User: The target is a DUF86 domain-containing protein from Campylobacterales, and the binder is a 78-residue minibinder.

Target sequence: MSRVIELFLFDVLVAICKIEKTISDFDNSNDLKHNYLAWDSVIREFEIIGEAAKHLLDADILEKDKREIVNFRNVLVHEYFGIDEDEVYEIGKYKLQALKQTIISKIRCIENNLKLELIEDFLEENNYLHFIKIELENLK

Starting binder: GAARVFELLSEFADFVEKQLKKNDDVDWDVVAEEMEKVEAQFSGEDKDYLIWLMDYYLRRVRGRLARRKRKKEEEEEQ

Predicted structure:
């Protein structure tokens, strides 16, 4: 199994965790959108998720029902004047959990030596983000 | 197709990882030569995709080497 494809699993996981952390500070889509730093951060992380998920779909790691997150990313990239803040908030707050669990399941299926190497690499990359370190340690 | 791209990507990554394990570093001239050999097997959209994937991987390798060098320097400073 390719080390590079497995990296996309971790990219998706980290991006989901960042969206969850960011959105947890907001009670509604309007407040999220009006905080431009949080808004831009969430949008960027959705773009990362969609890009990585596309590669995972192309590699047959994710099943076709996960194509919807790629389609959402395409909307964000190509039609940014019409971005629906309610949809961004709804997806970020409530819909990413199922994808997150799928990603965690796929990571746990990685051959153990490679899995531990990748976890260590991502722990080093994200050593300043405590909430990410917790998520990564739980994968061991 | 995409299956062949991922096969060659896997072989390329294995090549680079062998250098990292042996030398704790990468000879970038050797890596560039290997990239050319892999790229020569493709044309059109698949070639561009393979190049993008290899570049993504190599950027992560460079980051890994830089972080580990910085960690070693910090340990030597006390």
């Amino acid at each position: 199994m390719s080390r590079v494809i497995e990296l996309f699993l971790f990219d998706v996981l980290v991006a989901i965790c960042k969206i969850e952390k960011t959105i947890s500070d907001f009670d509604n889509s309007n407040d999220l959108k009006h905080n431009y730093l949080a808004w831009d951060s969430v949008i960027r992380e959705f773009e990362i998720i969609g890009e990585a998920a596309k590669h995972l779909l192309d590699a047959d790691i994710l099943e076709k029902d996960k194509r919807e997150i790629v389609n959402f990313r395409n909307v964000l990239v190509h039609e940014y004047f019409g971005i629906d803040e309610d949809e961004v908030y709804e997806i970020g707050k409530y819909k990413l959990q199922a994808l997150k669990q799928t990603i965690i399941s796929k990571i746990r299926c990685i051959e153990n030596n490679l899995k531990l190497e990748l976890i260590e690499d991502f722990l080093e990359e994200n050593n300043y983000l405590h909430f990410i370190k917790i998520e990564l340690e739980n994968l061991k | 197709g995409a299956a062949r791209v991922f096969e060659l990507l896997s072989e390329f990554a294995d090549f680079v990882e062998k250098q990292l394990k042996k030398n704790d570093d990468v000879d970038w001239d050797v890596v560039a030569e290997e990239m050319e050999k892999v790229e020569a097997q493709f044309s059109g959209e698949d070639k561009d995709y393979l190049i993008w994937l290899m570049d993504y991987y190599l950027r992560r390798v460079r980051g890994r080497l830089a972080r580990r060098k910085r960690k070693k320097e910090e340990e030597e400073e006390q």

What is the site like?

Advisor: It is mostly helical. The target offers a hydrophobic patch of V4, I5, L7, F8 and F122, with polar S2, R3, H55 and D58 nearby, along with acidic D11, D121, E124 and E125. The binder meets it with helices 1 and 3. All structures and binding changes here are computed predictions, not laboratory measurements. Each trial is compared with the parent, the best design up to that point.

User: Trial 1 makes the binder substitutions E17A/Y57Q/R68Y. What happens?

Advisor: Computed binding drops sharply, and the starting design remains the parent. There, E17 forms a salt bridge with target R3, Y57 rests against target R3 and V4, and R68 pairs with target D121 and E124. The variant cannot be placed reliably, so its contacts are unknown. Losing charge pairs and an aromatic surface could both matter, but the effects cannot be separated.

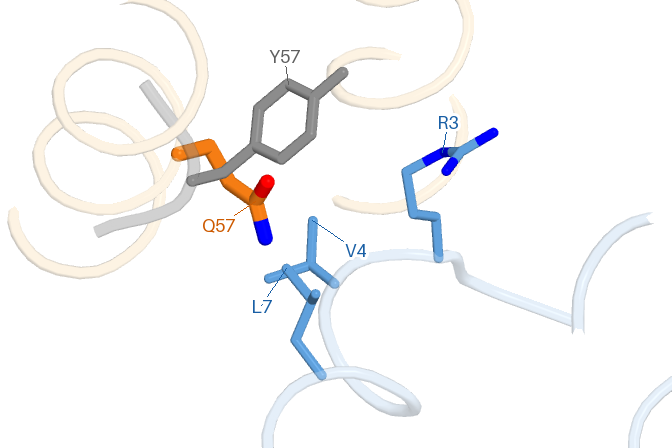
Y57Q laid onto the parent's pose near target R3, V4 and L7, with the old side chain gray, the new one orange and target residues blue. Dashes in these pictures mark polar contacts in a single prediction; the text follows the consensus of the predictions, so the two can differ.

User: What about Y57W alone in trial 2?

Advisor: It is strongly disfavored by the calculation and is dropped. Tyrosine lies against target R3 and V4, whereas tryptophan leaves the binder without a dependable docking position. Aromatic character is evidently not enough, and the larger indole may not fit the space.

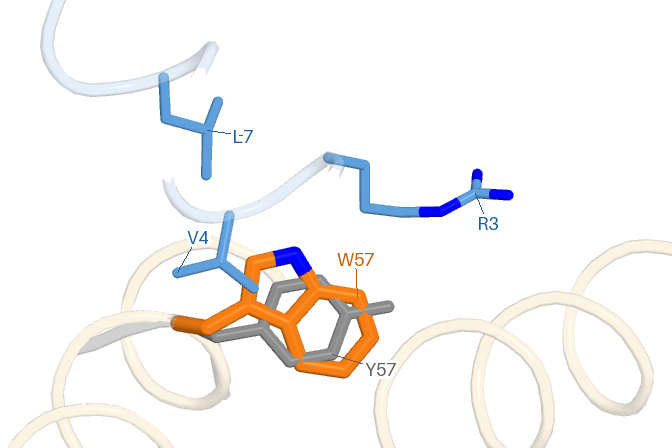
Y57W with target R3, V4 and L7.

User: Trial 3 is F6Y, in helix 1. How does it fare?

Advisor: The modelled interaction gets stronger, so F6Y is carried forward. Phenylalanine contacts target I5, D58 and A59. Tyrosine keeps the ring against I5 and A59 and adds hydrogen bonds to the backbone of D58 and A59. Elsewhere, binder L9 gains contact with target I5, while binder Y49 loses its hydrogen bond to target D58. The likely benefit is a hydroxyl that reaches polar backbone atoms without giving up the ring's packing.

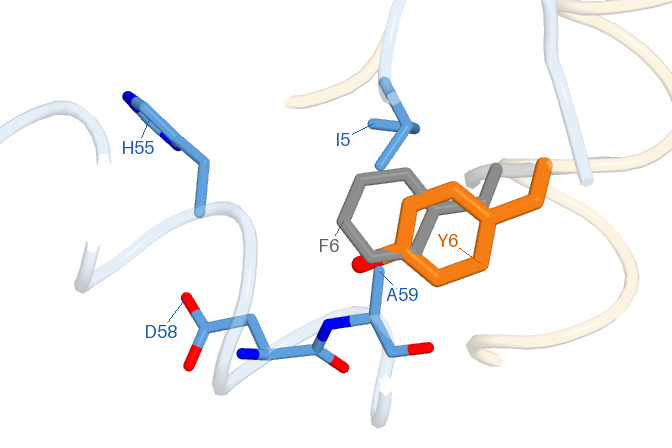
F6Y with target I5, H55, D58 and A59.

User: And S10A/W52Y/L65V in trial 4?

Advisor: This scores above the parent and replaces it. In helix 3, W52 lies against target F8 and H55. Y52 gives up F8, stays against H55 and hydrogen-bonds to target E51 and H55, which may suit this polar edge of the site. Binder position 10 touches target S2 as either residue, and position 65 has no lasting contact. Binder L53 also gains target I5, while Y6 loses its bond to the target A59 backbone. W52Y is a plausible contributor, but it is not tested alone.

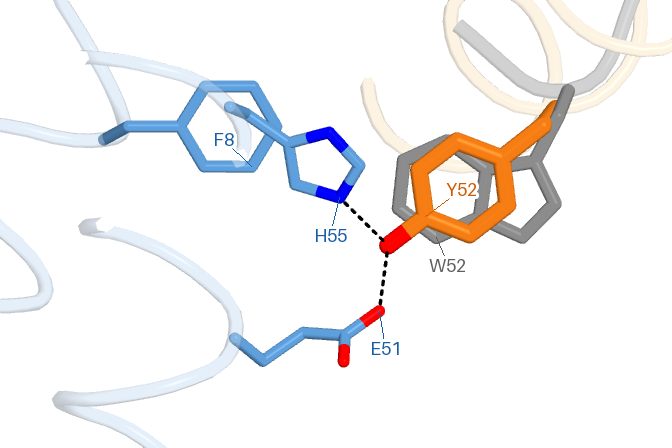
W52Y with target F8, E51 and H55.

User: Trial 5 is K47R/R70K. What is the prediction?

Advisor: The pair is expected to hurt, so the parent stays. Both helix 3 substitutions preserve positive charge, and neither position holds a steady contact with the target before or after. The contacts do not explain the decline.

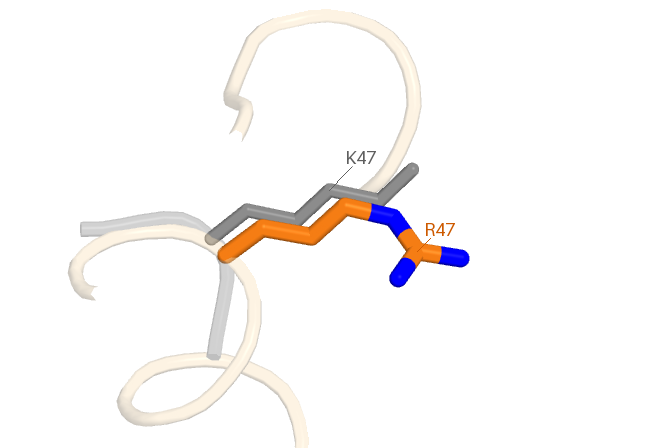
K47R, with no target residue close enough to draw.

User: What does A2L/D24P do in trial 6?

Advisor: Computed binding goes up, and both substitutions are kept. In helix 1, A2 has no persistent contact, while L2 just grazes target D58. Loop position 24 stays off the interface. Binder Y6 regains its bond to the target A59 backbone, and binder K21 loses a salt bridge with target E117. Proline might stiffen the loop and leucine might add a little contact, but neither can be credited individually.

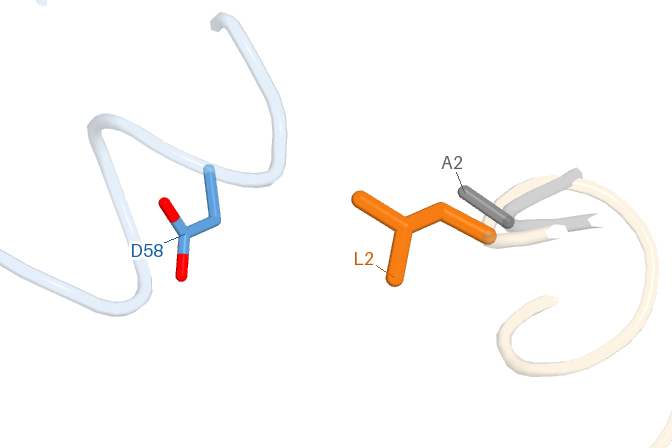
A2L with target D58.

User: Trial 7 combines A13R/E17I/Y56L/R68Y. How does that compare?

Advisor: It scores far below the parent and is discarded. In the parent, A13 and E17 meet target R3, Y56 covers target V4, L7 and F8 while hydrogen-bonding to D11, and R68 pairs with target D121 and E124. No trustworthy arrangement emerges for the variant. Arginine at 13 could repel target R3, leucine cannot supply tyrosine's hydrogen bond, and the other substitutions remove salt-bridging charges. Any of these may contribute.

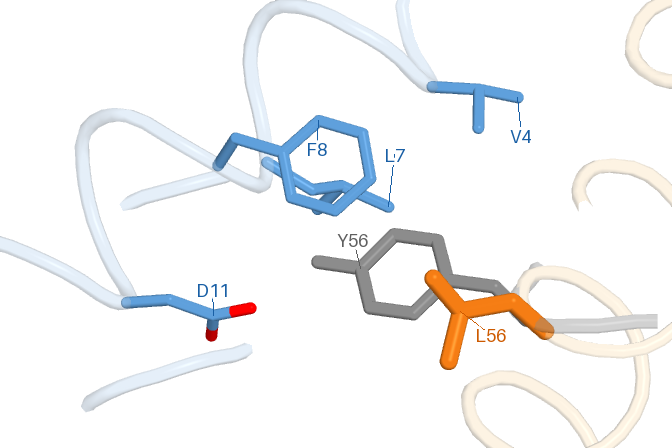
Y56L laid onto the parent's pose, with target V4, L7, F8 and D11.

User: And Y6D in trial 8?

Advisor: The modelled interaction gets much weaker, so Y6 stays. Aspartate loses the packing against target I5 and A59 and the bonds to the D58 and A59 backbone. It instead touches target M1 and hydrogen-bonds to S2, including its backbone. Since phenylalanine is workable here and tyrosine scores above it, this position seems to need a ring's reach and hydrophobic surface, with hydrogen bonding as a bonus.

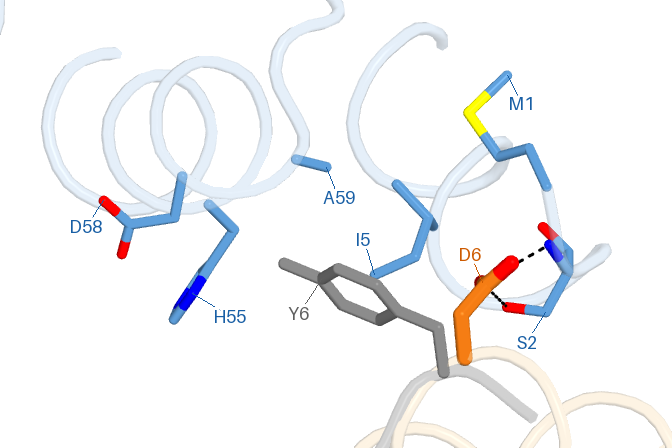
Y6D with target M1, S2, I5, H55, D58 and A59.

User: Trial 9 is A13P/L53F/R68E. What comes of it?

Advisor: The calculation heavily disfavors it, and nothing is kept. The parent's A13 touches target R3, L53 sits against target I5 and F8, and R68 pairs with target D121 and E124. The variant's placement is too uncertain to read contacts from. Proline may disrupt helix 1, phenylalanine may crowd the hydrophobic patch, and glutamate would face like charges, though their shares of the loss are unknown.

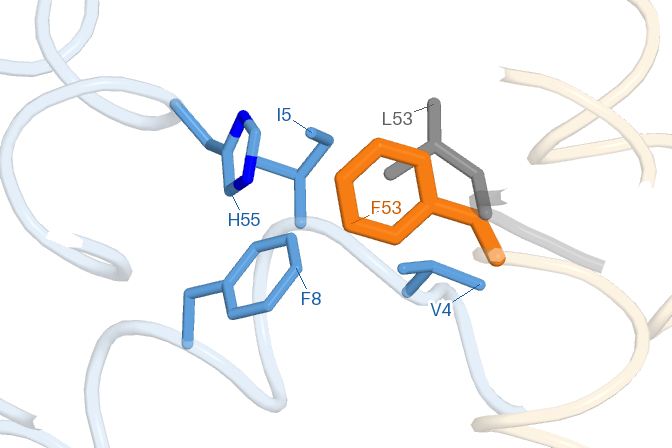
L53F with target V4, I5, F8 and H55.

User: How about E17L/Y56W/R60F in trial 10?

Advisor: Computed binding falls steeply, leaving the parent in place. Binder R60 normally lies along target L7 and F122 and forms salt bridges with D11 and E125. Phenylalanine could offer the nonpolar surface but not the charge. Y56W removes the hydroxyl that bonds to target D11, and E17L removes the charge paired with target R3. The variant has no reliable bound structure, so lost polar pairing and added bulk are only possible causes.

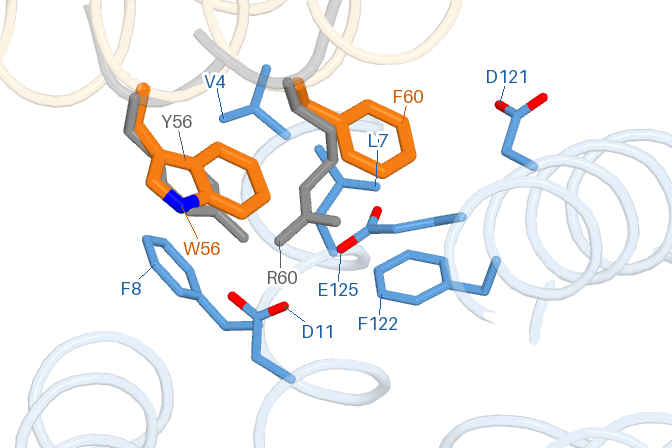
Y56W/R60F laid onto the parent's pose, with target V4, L7, F8, D11, D121, F122 and E125.

User: Trial 11 is A32G, in helix 2. What is the result?

Advisor: It scores about level with the parent and is not adopted. Neither residue steadily contacts the target. Binder Y57 picks up contact with target R3, without evident benefit.

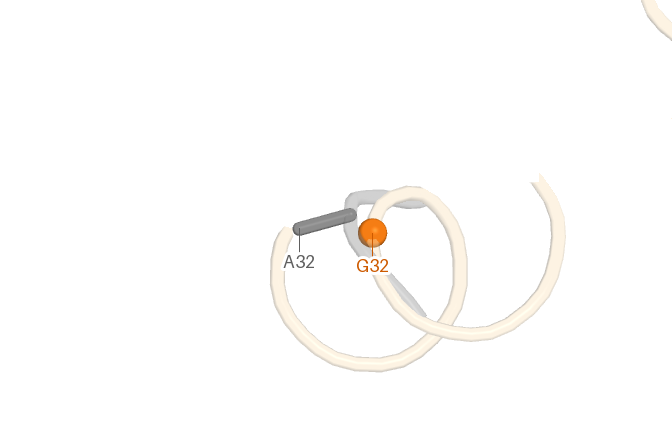
A32G, with no target residue near enough to show.

User: What about N23D/F42L/R70K/K72R in trial 12?

Advisor: This set is favored by the calculation and becomes the parent. Positions 23 and 42 lie in loops and 70 and 72 in helix 3, all without steady target contacts before or after. An effect on the binder's own fold is possible, but the contacts give no explanation. R70K also appears in the disfavored trial 5, so its own effect is unresolved.

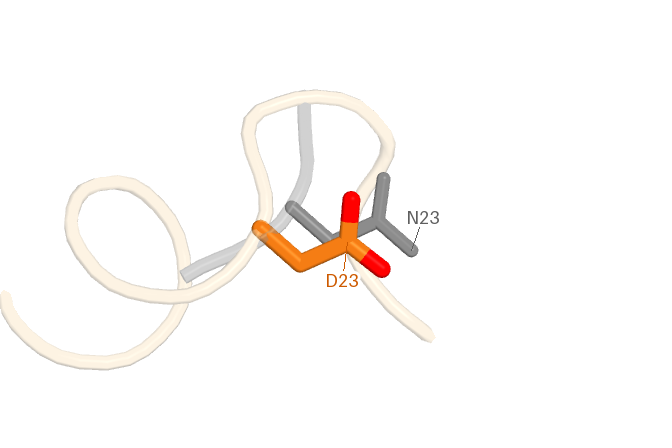
N23D, with no target residue close enough to draw.

User: And Q41K in trial 13?

Advisor: Predicted binding is essentially unchanged, so Q41 stays. This helix 2 position has no lasting target contact as either residue. Binder E17 comes near the like-charged target E117, at no apparent cost.

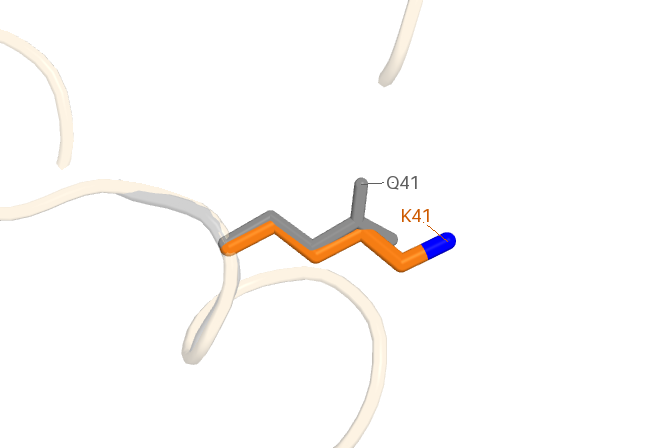
Q41K, with no target residue near enough to show.

User: Trial 14 is E7A/E77G. How does it do?

Advisor: The modelled interaction is about as strong as before, and the parent is retained. Neither position, in helices 1 and 3 respectively, engages the target before or after. Binder Y52 regains a hydrogen bond to target E51, which seems to come and go between models.

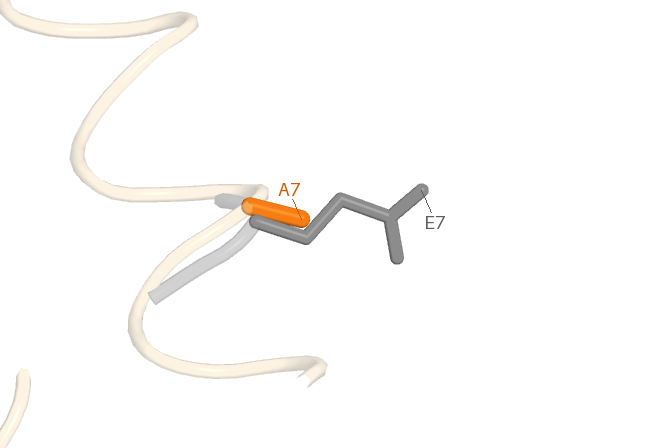
E7A, with no target residue close enough to appear.

User: What happens with A32G/M35Y/S43E in trial 15?

Advisor: Computed binding goes down, and the set is left behind. Positions 32 and 35 in helix 2 and loop position 43 make no steady target contacts in either design. The bond from binder Y52 to target E51 appears again, so contacts do not account for the loss. A32G alone is neutral on an earlier parent, which suggests M35Y, S43E or the combination is responsible.

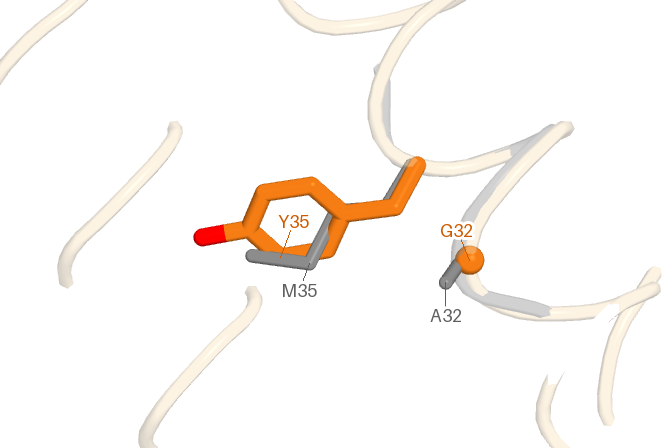
A32G/M35Y, with no target residue near enough to draw.

User: And Y52F/L53V/Y56E/R60N in trial 16?

Advisor: These are expected to hurt greatly, and the parent stands. Along its helix 3, Y52 bonds to target H55, L53 and Y56 cover the hydrophobic patch, and Y56 and R60 both engage target D11. The variant cannot be docked with confidence. Its substitutions remove a hydroxyl, shrink the nonpolar surface, put an acid near D11 and delete a positive charge, any of which could weaken the fit.

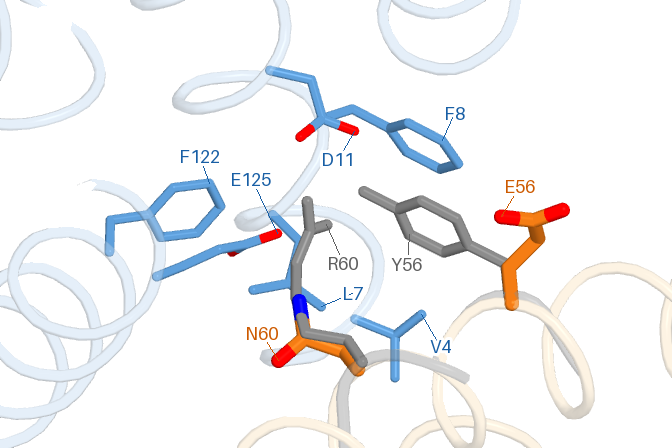
Y56E/R60N laid onto the parent's pose, with target V4, L7, F8, D11, F122 and E125.

User: Which design is best overall?

Advisor: The one from trial 12, which carries A2L/F6Y/S10A/N23D/D24P/F42L/W52Y/L65V/R70K/K72R. It scores far above the start, and its interface is predicted with confidence.

Final binder: GLARVYELLAEFADFVEKQLKKDPDVDWDVVAEEMEKVEAQLSGEDKDYLIYLMDYYLRRVRGRVARRKKKREEEEEQ

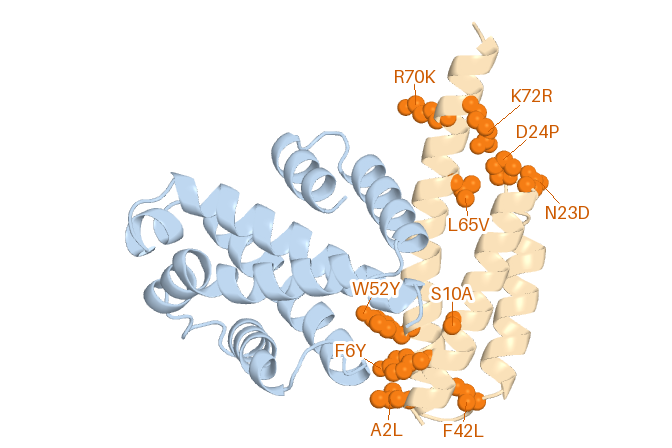
The final complex, with the target pale blue, the binder pale orange and side chains that differ from the start as orange spheres.

User: What does this target want from a binder?

Advisor: The predictions favor a closely fitted hydrophobic center, with binder L9, L53, Y56 and Y57 covering target V4, I5, L7 and F8. Tyrosines suit the places where that patch meets polar groups. The clearest case is binder Y6, which lies against target I5 and A59 and bonds to the D58 and A59 backbone. Binder Y49 and Y52 bond to target H55, and Y56 to target D11. Small alanines at binder 10 and 13 sit against target S2 and R3.

Around this center, the favored designs keep complementary charges: binder E17 for target R3, R60 for target D11 and E125, R64 for target D121, and R68 for target D121 and E124.

Single substitutions argue against aspartate at binder position 6 and tryptophan at 57. The predictions also disfavor sets that remove the charges at 17, 60 or 68 or replace A13, L53 or Y56, though those effects are not isolated. Substitutions away from the interface can move computed binding either way, so they should not be assumed harmless.